The starting design was an antibody Fv modelled against a DUF1326 domain-containing protein. All structures and effects described here were computed, and none was confirmed by experiment.

Target: MLRFGQPAAAHDAPTGWSYPFACCANYDCQEVPDASIVEGARGYEIRKTGELIPMSDKRVRQSPDGKFHWCAHQAGLDAGMTICLFVPPRGF

Starting design: VH: QVQLVQSGAEVKKPGSSVKVSCKASGGIFERSTFSWVRQAPGQGLEYLGWIALVLDKTKYNEKFKGRVTITADKSTSTAYMELSSLRSEDTAVYYCARQIFVSSGNSRPLYWGQGTMVTVSS VL: DVVMTQSPLSLPVTLGQPASISCRSSQSLLRSYGITSLYWFQQRPGQSPRRLIYKVSNRDSGVPDRFSGSGSGTDFTLKISRVEAEDVGVYYCMQSVQVIETFGQGTKLEIK

The two are predicted to dock like this:
């Protein structure tokens, strides 16, 4: 009996977990340095774009590896718009 | 108060190159994507490519790959498109367009330059 | 490449009457994360293009509510509920799912 392994996805995180399909179609996600994301009273700011993501935004997801991961559109008119943002657990 | 001002009309011989500039004012320059779109006389719109400064990423239409170079200069707030090995069918109005990020909202404002007529004739 | 096909290419309309423009893509424009990257542009005579609709049905800032977009998958429609004189121009659909973005052929709207 053949066993199907998990697909080798082009959207695996460097630390070995897979980005959900709702966040990543094709290399849309990457691990980013902590300095790339500014947390403030109004939410998370993507430093490169200035986009503000409120804490309650459905695109905000808990990071399974404690690192920031930014999933963004990679094409033309939508380039740089956030699809998902994975954040470390709050409490520090 | 975002403005895009393109360089003036050009007349070129076949086989030469043209470099069109797009001077941007307003907003944060590096929080932009600049697109280049052309329109031949009486024809529709055609993408040449874009530079997404927010991603440090540039993409070209494969139809023009090898002939199109898109760059940006932060120090002068100017985007550029260079088209080499010009042919008569490259005669068109060339537009730059700029997407800029604002801190909120689901869309980014899109601004257009006035267009640059490039005529290729012998 | 994604081919965008518009219908009709020429659209004479009486002032105050509705207008409808069809756009069909050679591939689905639905992304895995649920966004359909289909846009509508207007180009008035002698002017640069202007975005009207983003992501199928969302009006850009300053676009009158007589403009509406709809559709899914491969079939999309731009409607103008009551055509005004200022609506004269060429309308383009555009996809932004695959690099590079491609436009439809354009639909020329004229007042008859």

The Fv sat over the target loop running from His73 to Met81. Both chains surrounded target Leu77, while VL Lys55 formed a salt bridge with target Asp78. On one side, VH reached target Glu45 through Leu52; on the other, VL covered a patch near target Ala22 and Ile83. Numbering is sequential along each chain and follows no antibody scheme.

## Candidate 1

VH Thr33→Leu replaced a CDR-H1 residue that only grazed target Gly76 and Ala79. The mutant was predicted to bind more tightly than the start and became the working design.

Leucine made the same faint contacts, so they did not explain the gain. Its larger nonpolar side chain may have suited the space beside these small residues.

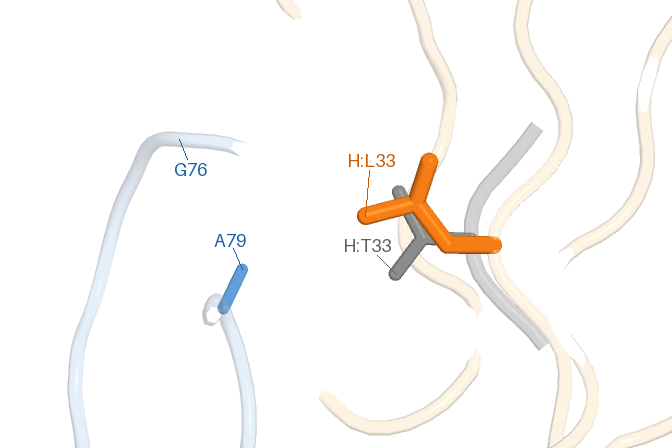
VH Thr33→Leu beside target Gly76 and Ala79, with the old side chain gray, the new one orange and target residues blue. Only one of the repeated predictions is pictured each time, with dashes for its possible hydrogen bonds; the text goes by what most predictions agree on, which may be fewer bonds.

## Candidate 2

VH Arg31→His, Gln99→Ala and Phe101→Pro came together. The arginine had formed a salt bridge with target Glu45, the glutamine had hydrogen-bonded to the target Leu77 backbone, and the phenylalanine had covered target Thr49, Ala79 and Gly80. Predicted affinity stood below that of the working design.

Histidine found backbone hydrogen bonds at target Lys48 and Thr49, but alanine and proline hardly reached the target. Lost packing was a plausible cost.

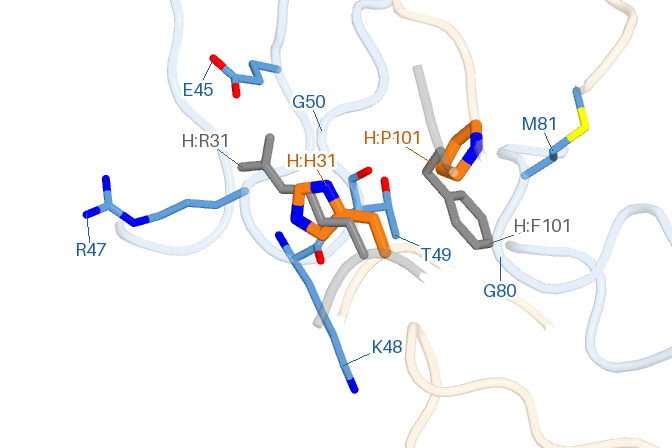
VH Arg31→His and Phe101→Pro near target Glu45, Lys48, Thr49 and Gly80.

## Candidate 3

VH Asn106→Phe changed a residue that brushed target Met81, and VL Tyr39→Met removed a ring resting on target Leu77. Modelled binding was greatly diminished.

The Fv could not be placed reliably, leaving no contacts from which to assign blame.

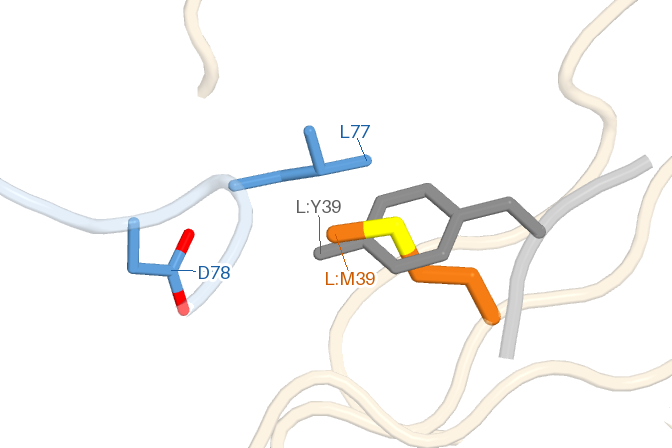
VL Tyr39→Met with target Leu77 and Asp78.

## Candidate 4

VH Gln99→Ile and Phe101→Trp joined VL Glu101→Lys. The glutamine had bonded to target Leu77, the phenylalanine had covered target Thr49, Ala79 and Gly80, and the glutamate had skimmed target Gly76 and Leu77. In the prediction, this variant bound far less strongly than the working design.

All the new side chains touched the target, but isoleucine could not supply glutamine's hydrogen bond, and VH Ser103 lost its backbone bond to target Leu52. The new packing may have been a poor exchange for those polar contacts.

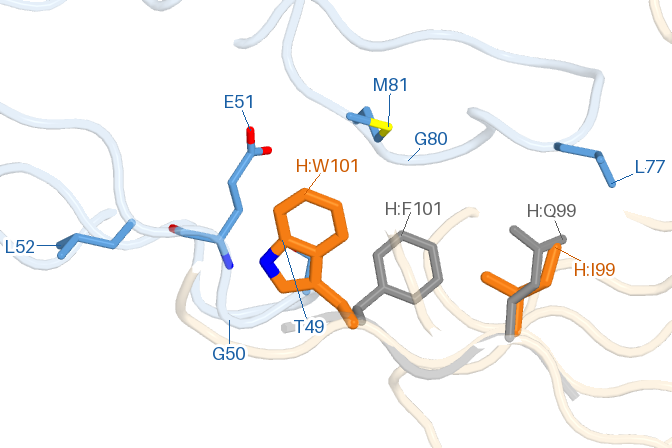
VH Phe101→Trp and Gln99→Ile near target Thr49, Glu51, Leu77 and Met81.

## Candidate 5

VH Leu55→Phe altered a contact with target Trp70, Gln74, Ala79 and Gly80. VL Tyr33→Thr removed a ring spanning target Ala22, Cys23, Ala25, Asp28, His73 and Ile83. With both mutations, the Fv was predicted to bind much more loosely.

Phenylalanine missed target Ala79, and threonine retained only target Ala22 and Ile83. Either change in fit could have mattered.

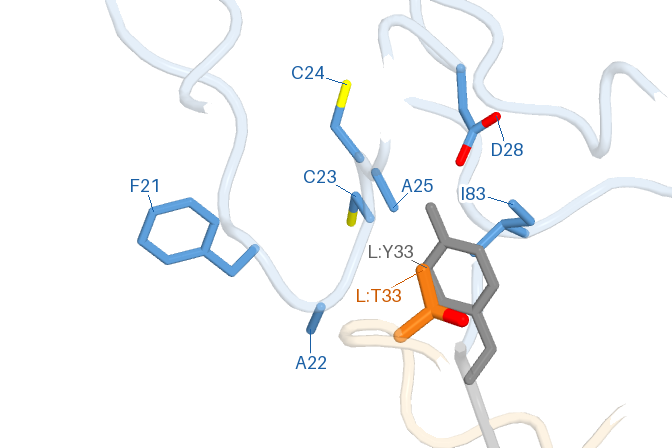
VL Tyr33→Thr near target Ala22, Ala25, Asp28 and Ile83.

## Candidate 6

VL Tyr33→Asp alone removed the same ring, along with its hydrogen bonds to target Ala25 and Asp28. Computed affinity stood about level with that of the working design, which kept its tyrosine.

The aspartate and VL Arg31 both hydrogen-bonded to target His73, and VL Tyr39 bonded to target Asp78. These gains may have offset the loss: a residue with broad contacts is not necessarily indispensable.

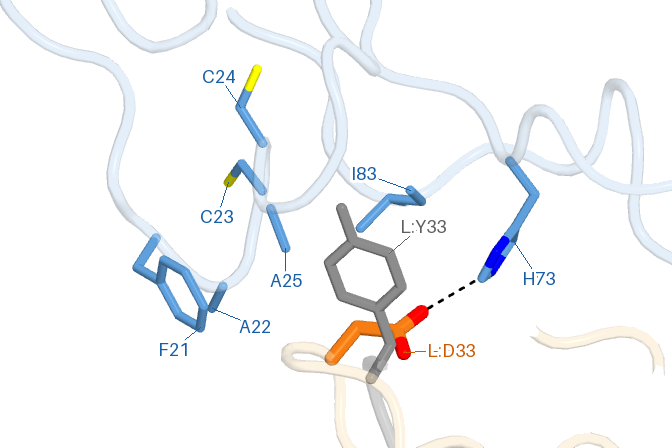
VL Tyr33→Asp near target Ala25, His73 and Ile83.

## Candidate 7

VL Tyr33→Asp returned with VH Leu33→Ala and Phe101→Pro. Besides the tyrosine's broad patch, this altered leucine's light contact with target Gly76 and Ala79 and phenylalanine's packing around target Thr49. Predicted binding was diminished.

Alanine made no lasting contact, proline touched only target Thr49, and VH Arg108 lost contacts with target Leu77 and Asp78. Since the aspartate alone had been tolerated, the VH mutations were the likelier cause.

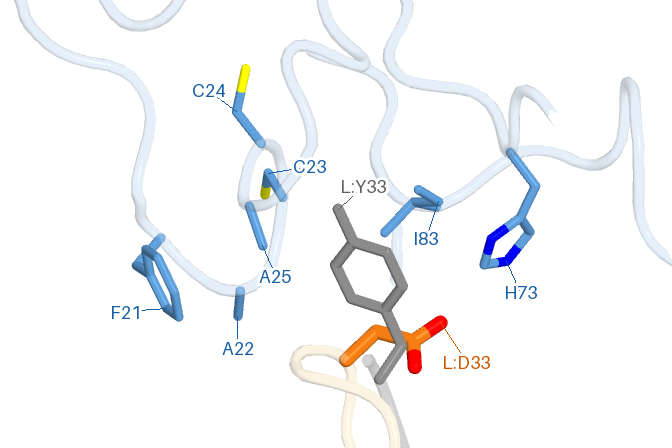
VL Tyr33→Asp beside target Ala22, Cys23 and His73.

## Candidate 8

VH Lys57→Tyr replaced a CDR-H2 side chain hydrogen-bonded to target Gln74. The variant was expected to bind less strongly than the working design.

Tyrosine only brushed that glutamine, and VH Leu55 lost contact with it too. The rigid ring probably could not place a donor where flexible lysine had.

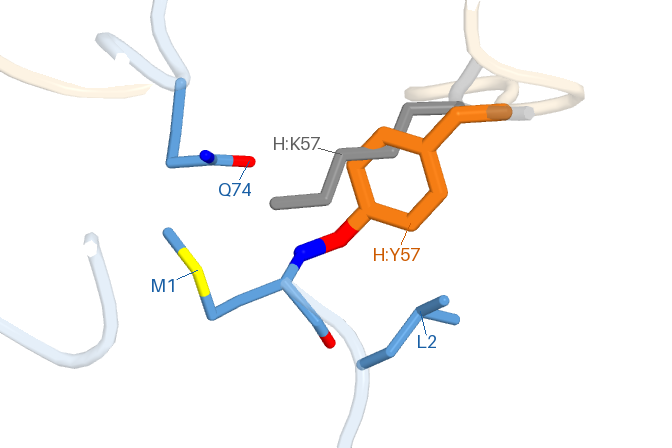
VH Lys57→Tyr with target Met1, Leu2 and Gln74.

## Candidate 9

VH Phe101→Ile removed the ring over target Thr49, Ala79 and Gly80, while VL Ser96→Thr changed a residue bonded to the target Leu77 backbone. Together they gave looser predicted binding.

Isoleucine no longer reached target Ala79, and threonine leaned on target Gly76 without making serine's bond. Both side chains branch near the backbone, which may have fitted these sites poorly.

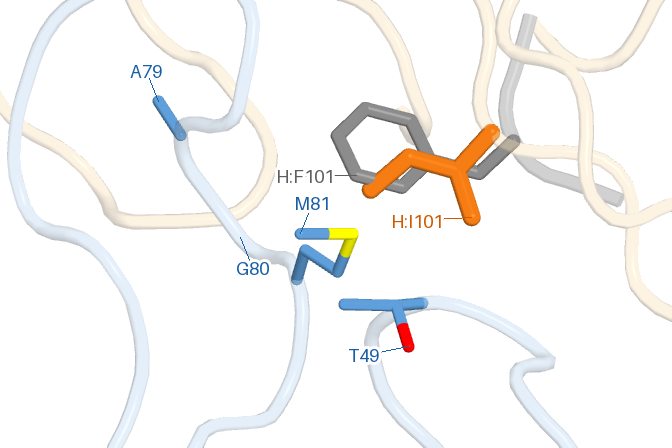
VH Phe101→Ile near target Thr49, Ala79 and Gly80.

## Candidate 10

VH Ser103→Met accompanied VL Arg31→Phe and Tyr39→Asn. The serine had shared a backbone bond with target Leu52, the arginine had grazed target His73 and Ala75, and the tyrosine had rested on target Leu77. Modelled affinity fell below that of the working design.

Methionine kept the backbone bond and phenylalanine lay against target His73. However, asparagine scarcely reached target Leu77, which also lost its bond from VL Ser96. A weaker hold there may have outweighed the added packing.

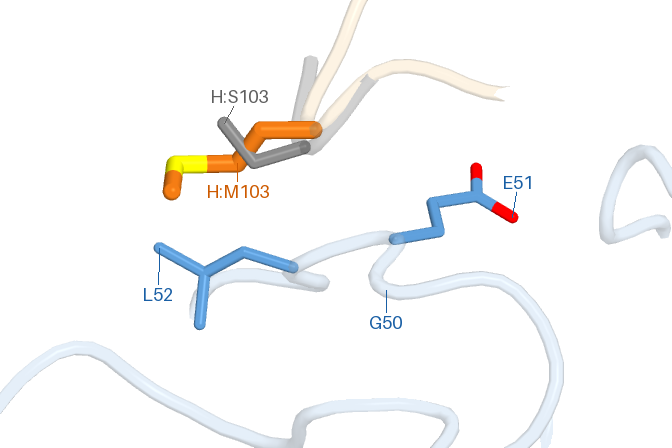
VH Ser103→Met beside target Gly50, Glu51 and Leu52.

## Candidate 11

VH Gly105→Ser and Arg108→Tyr both lay in CDR-H3. The glycine had no stable contact, whereas the arginine had bonded to the backbone of target Leu77 and Ala79 and lain against target Asp78 and Met81. Computed binding was reduced.

Serine found no partner, and tyrosine kept only target Met81. Arginine is well suited to donating hydrogen bonds to backbone carbonyls, so its loss was the likely cost.

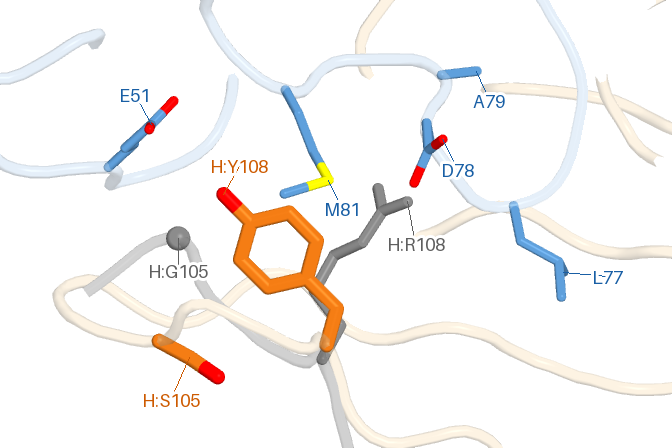
VH Arg108→Tyr and Gly105→Ser near target Glu51, Leu77, Ala79 and Met81.

## Candidate 12

VH Arg31→Tyr, Ser104→His and Gly105→Tyr introduced rings into CDR-H1 and CDR-H3. Of the old residues, only the arginine had steady contacts, including target Glu45 and Arg47. The variant was predicted to bind far less strongly than the working design.

No dependable binding arrangement emerged, so the cause remained unresolved.

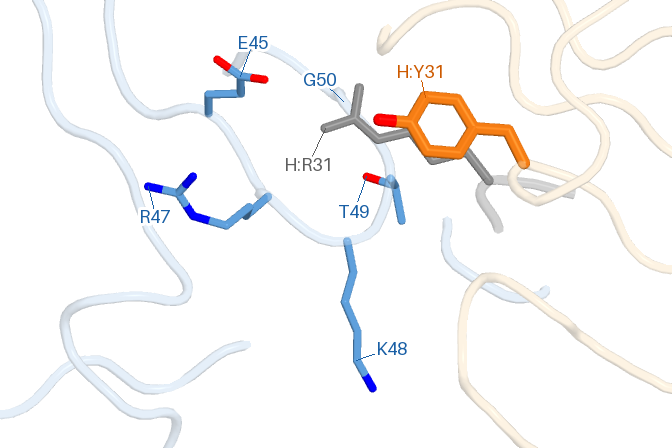
VH Arg31→Tyr with target Glu45, Arg47 and Thr49.

## Candidate 13

VH Phe101→Pro, now alone, took away the ring covering target Thr49, Ala79 and Gly80. This Fv was modelled as binding more loosely.

Proline merely skimmed target Thr49, and VH Arg108 lost its bond to target Leu77. Proline offers less surface and restricts the backbone, so it may have disturbed neighbouring contacts as well as its own.

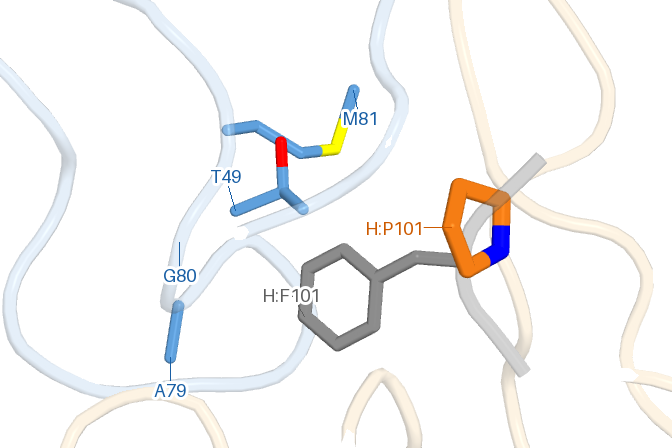
VH Phe101→Pro near target Thr49, Ala79 and Gly80.

## Candidate 14

VH Arg31→Lys changed the salt-bridge partner of target Glu45, and VL Tyr39→Asn removed a ring from target Leu77. Predicted affinity stood roughly level with that of the working design, and neither mutation was kept.

Lysine gave up the salt bridge and bonded to the target Thr49 backbone. Asparagine maintained contact with target Leu77 this time, while VL Ser37 bonded to target Asp78. The replacement contacts apparently compensated.

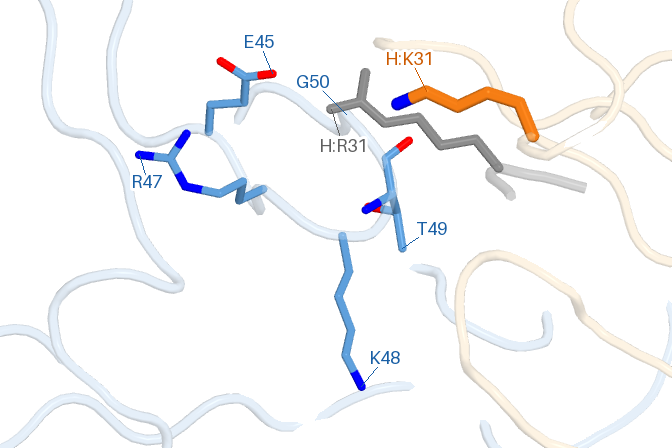
VH Arg31→Lys near target Glu45 and Thr49.

## Candidate 15

VH Phe101→Pro again removed the ring at target Thr49, now with VH Gly105→Asp at a position lacking stable contacts. Expected binding was diminished.

Proline hardly met the target, and aspartate found no partner. The result resembled that of proline alone, suggesting the same cause.

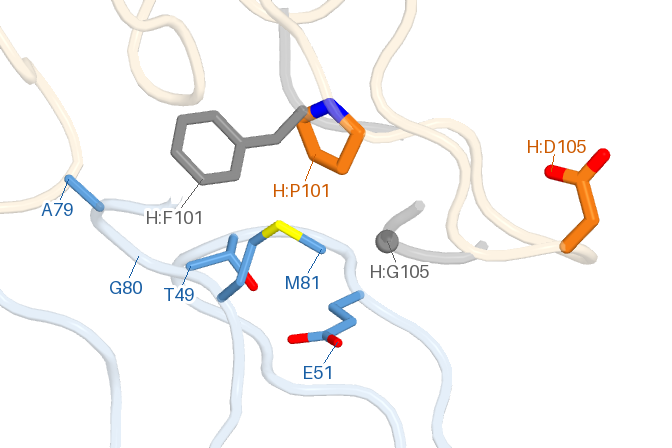
VH Phe101→Pro and Gly105→Asp near target Thr49, Glu51 and Gly80.

## Candidate 16

VH Gly105→Ser was paired with VL Val99→Asp. The glycine had made no lasting contact, and the valine had only brushed target Ala75. The variant was predicted to bind more strongly, and both mutations entered the working design.

Serine hydrogen-bonded to target Glu51 and Arg59. Aspartate had no stable partner, although nearby VL Glu101 gained a bond to the target Leu77 backbone. The small hydroxyl side chain plausibly helped, but it had made no such bonds in candidate 11, and neither mutation was tested alone.

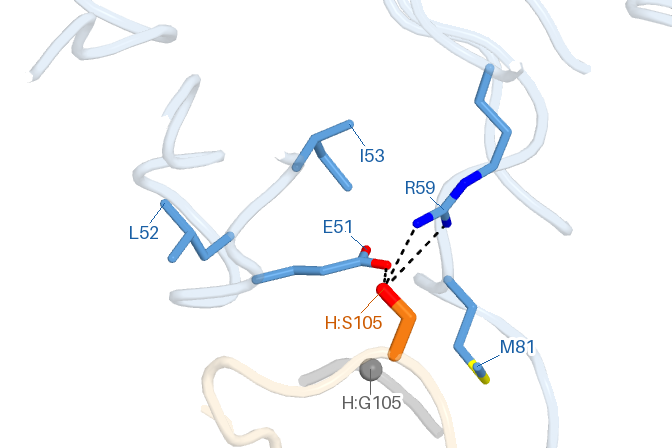
VH Gly105→Ser near target Glu51, Leu52 and Arg59.

## Candidate 17

VH Arg31→His came with VL Ile35→Asp and Glu101→Pro. The arginine had paired with target Glu45, the isoleucine had grazed target His73 and Asp78, and the glutamate had bonded to target Leu77. Predicted binding was tighter, and all three were carried forward.

Histidine hydrogen-bonded along the backbone of target Arg47, Lys48 and Thr49, proline settled against target Gly76, and VH Phe101 shifted onto target Gly50, Glu51 and Met81. These contacts may have outweighed the lost salt bridge and any repulsion between the new aspartate and target Asp78.

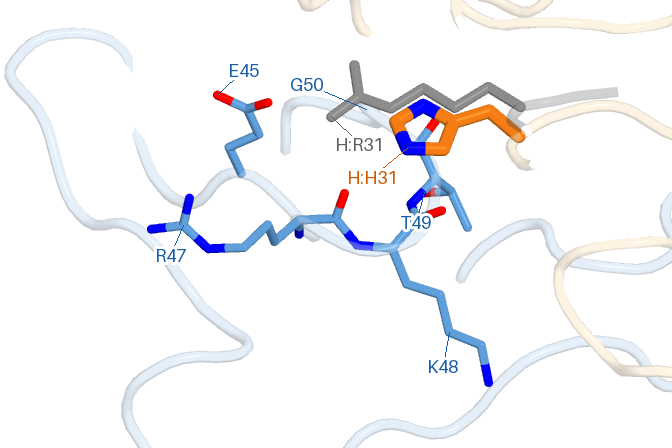
VH Arg31→His near target Glu45, Arg47, Lys48 and Thr49.

## Candidate 18

VH His31→Leu replaced the residue bonded to target Arg47 through Thr49. VL Tyr39→Val removed a side chain that touched target Leu77 and hydrogen-bonded to target Asp78. Computed affinity stood far below that of the working design.

Leucine retained only packing against target Thr49, and valine had no lasting contact. Neither side chain can form hydrogen bonds, which probably contributed to the drop.

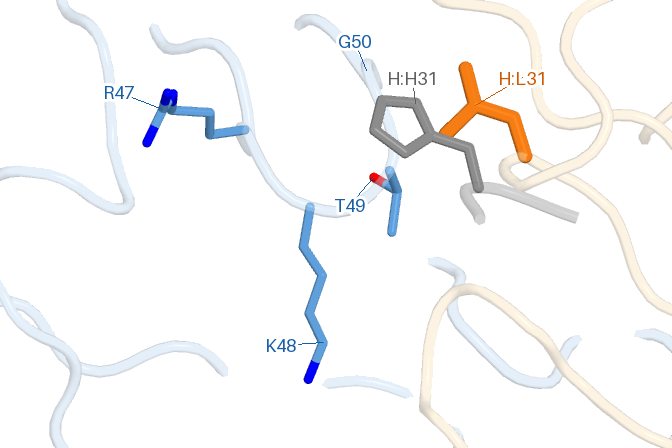
VH His31→Leu near target Arg47, Lys48 and Thr49.

## The resulting design

Candidate 17 was the best overall, with far stronger predicted binding than the start and a confidently modelled interface. It carried VH Arg31→His, Thr33→Leu and Gly105→Ser, together with VL Ile35→Asp, Val99→Asp and Glu101→Pro.

Final design: VH: QVQLVQSGAEVKKPGSSVKVSCKASGGIFEHSLFSWVRQAPGQGLEYLGWIALVLDKTKYNEKFKGRVTITADKSTSTAYMELSSLRSEDTAVYYCARQIFVSSSNSRPLYWGQGTMVTVSS VL: DVVMTQSPLSLPVTLGQPASISCRSSQSLLRSYGDTSLYWFQQRPGQSPRRLIYKVSNRDSGVPDRFSGSGSGTDFTLKISRVEAEDVGVYYCMQSVQDIPTFGQGTKLEIK

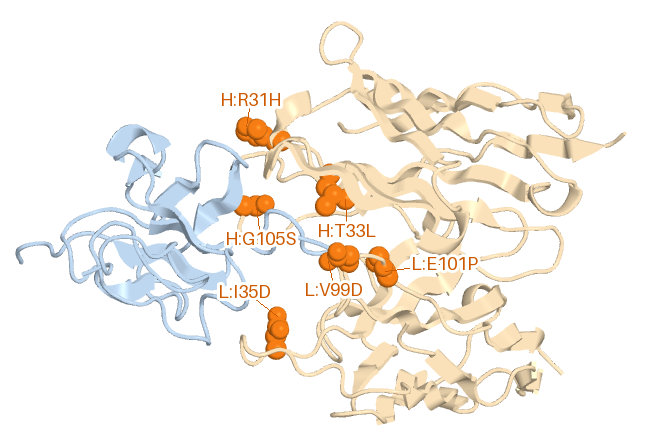
The final complex, with the target pale blue, the binder pale orange and side chains that differ from the start as orange spheres.

## What the predictions favored

The predictions favored a binder that enclosed target Leu77 and hydrogen-bonded to the surrounding backbone. VH Gln99, VH Arg108 and VL Ser96 supplied those bonds, VL Tyr39 and Met94 supplied packing, and positively charged VL Arg31 and Lys55 met target Asp78. Nearby, the preferred side chains were leucine at VH 33 and 55, by target Ala79, and a flexible donor, lysine, at VH 57 for target Gln74.

Along target Arg47 to Leu52, the favored arrangement had a hydrogen-bonding side chain at VH 31, phenylalanine at VH 101 and a small polar serine at VH 105. Of the retained mutations, only VH Thr33→Leu was isolated; the others were supported as groups.

The clearest changes to avoid were proline at VH 101 and tyrosine at VH 57, each of which weakened predicted binding alone. Combined mutations also argued against leucine or tyrosine at VH 31, bulky rings at VH 104 to 108, and methionine or valine at VL 39. The VL Tyr33 ring and the salt bridge to target Glu45 could be given up in some variants where other polar contacts formed, whereas every candidate that replaced VH Gln99, Phe101 or Arg108 was predicted to bind more weakly.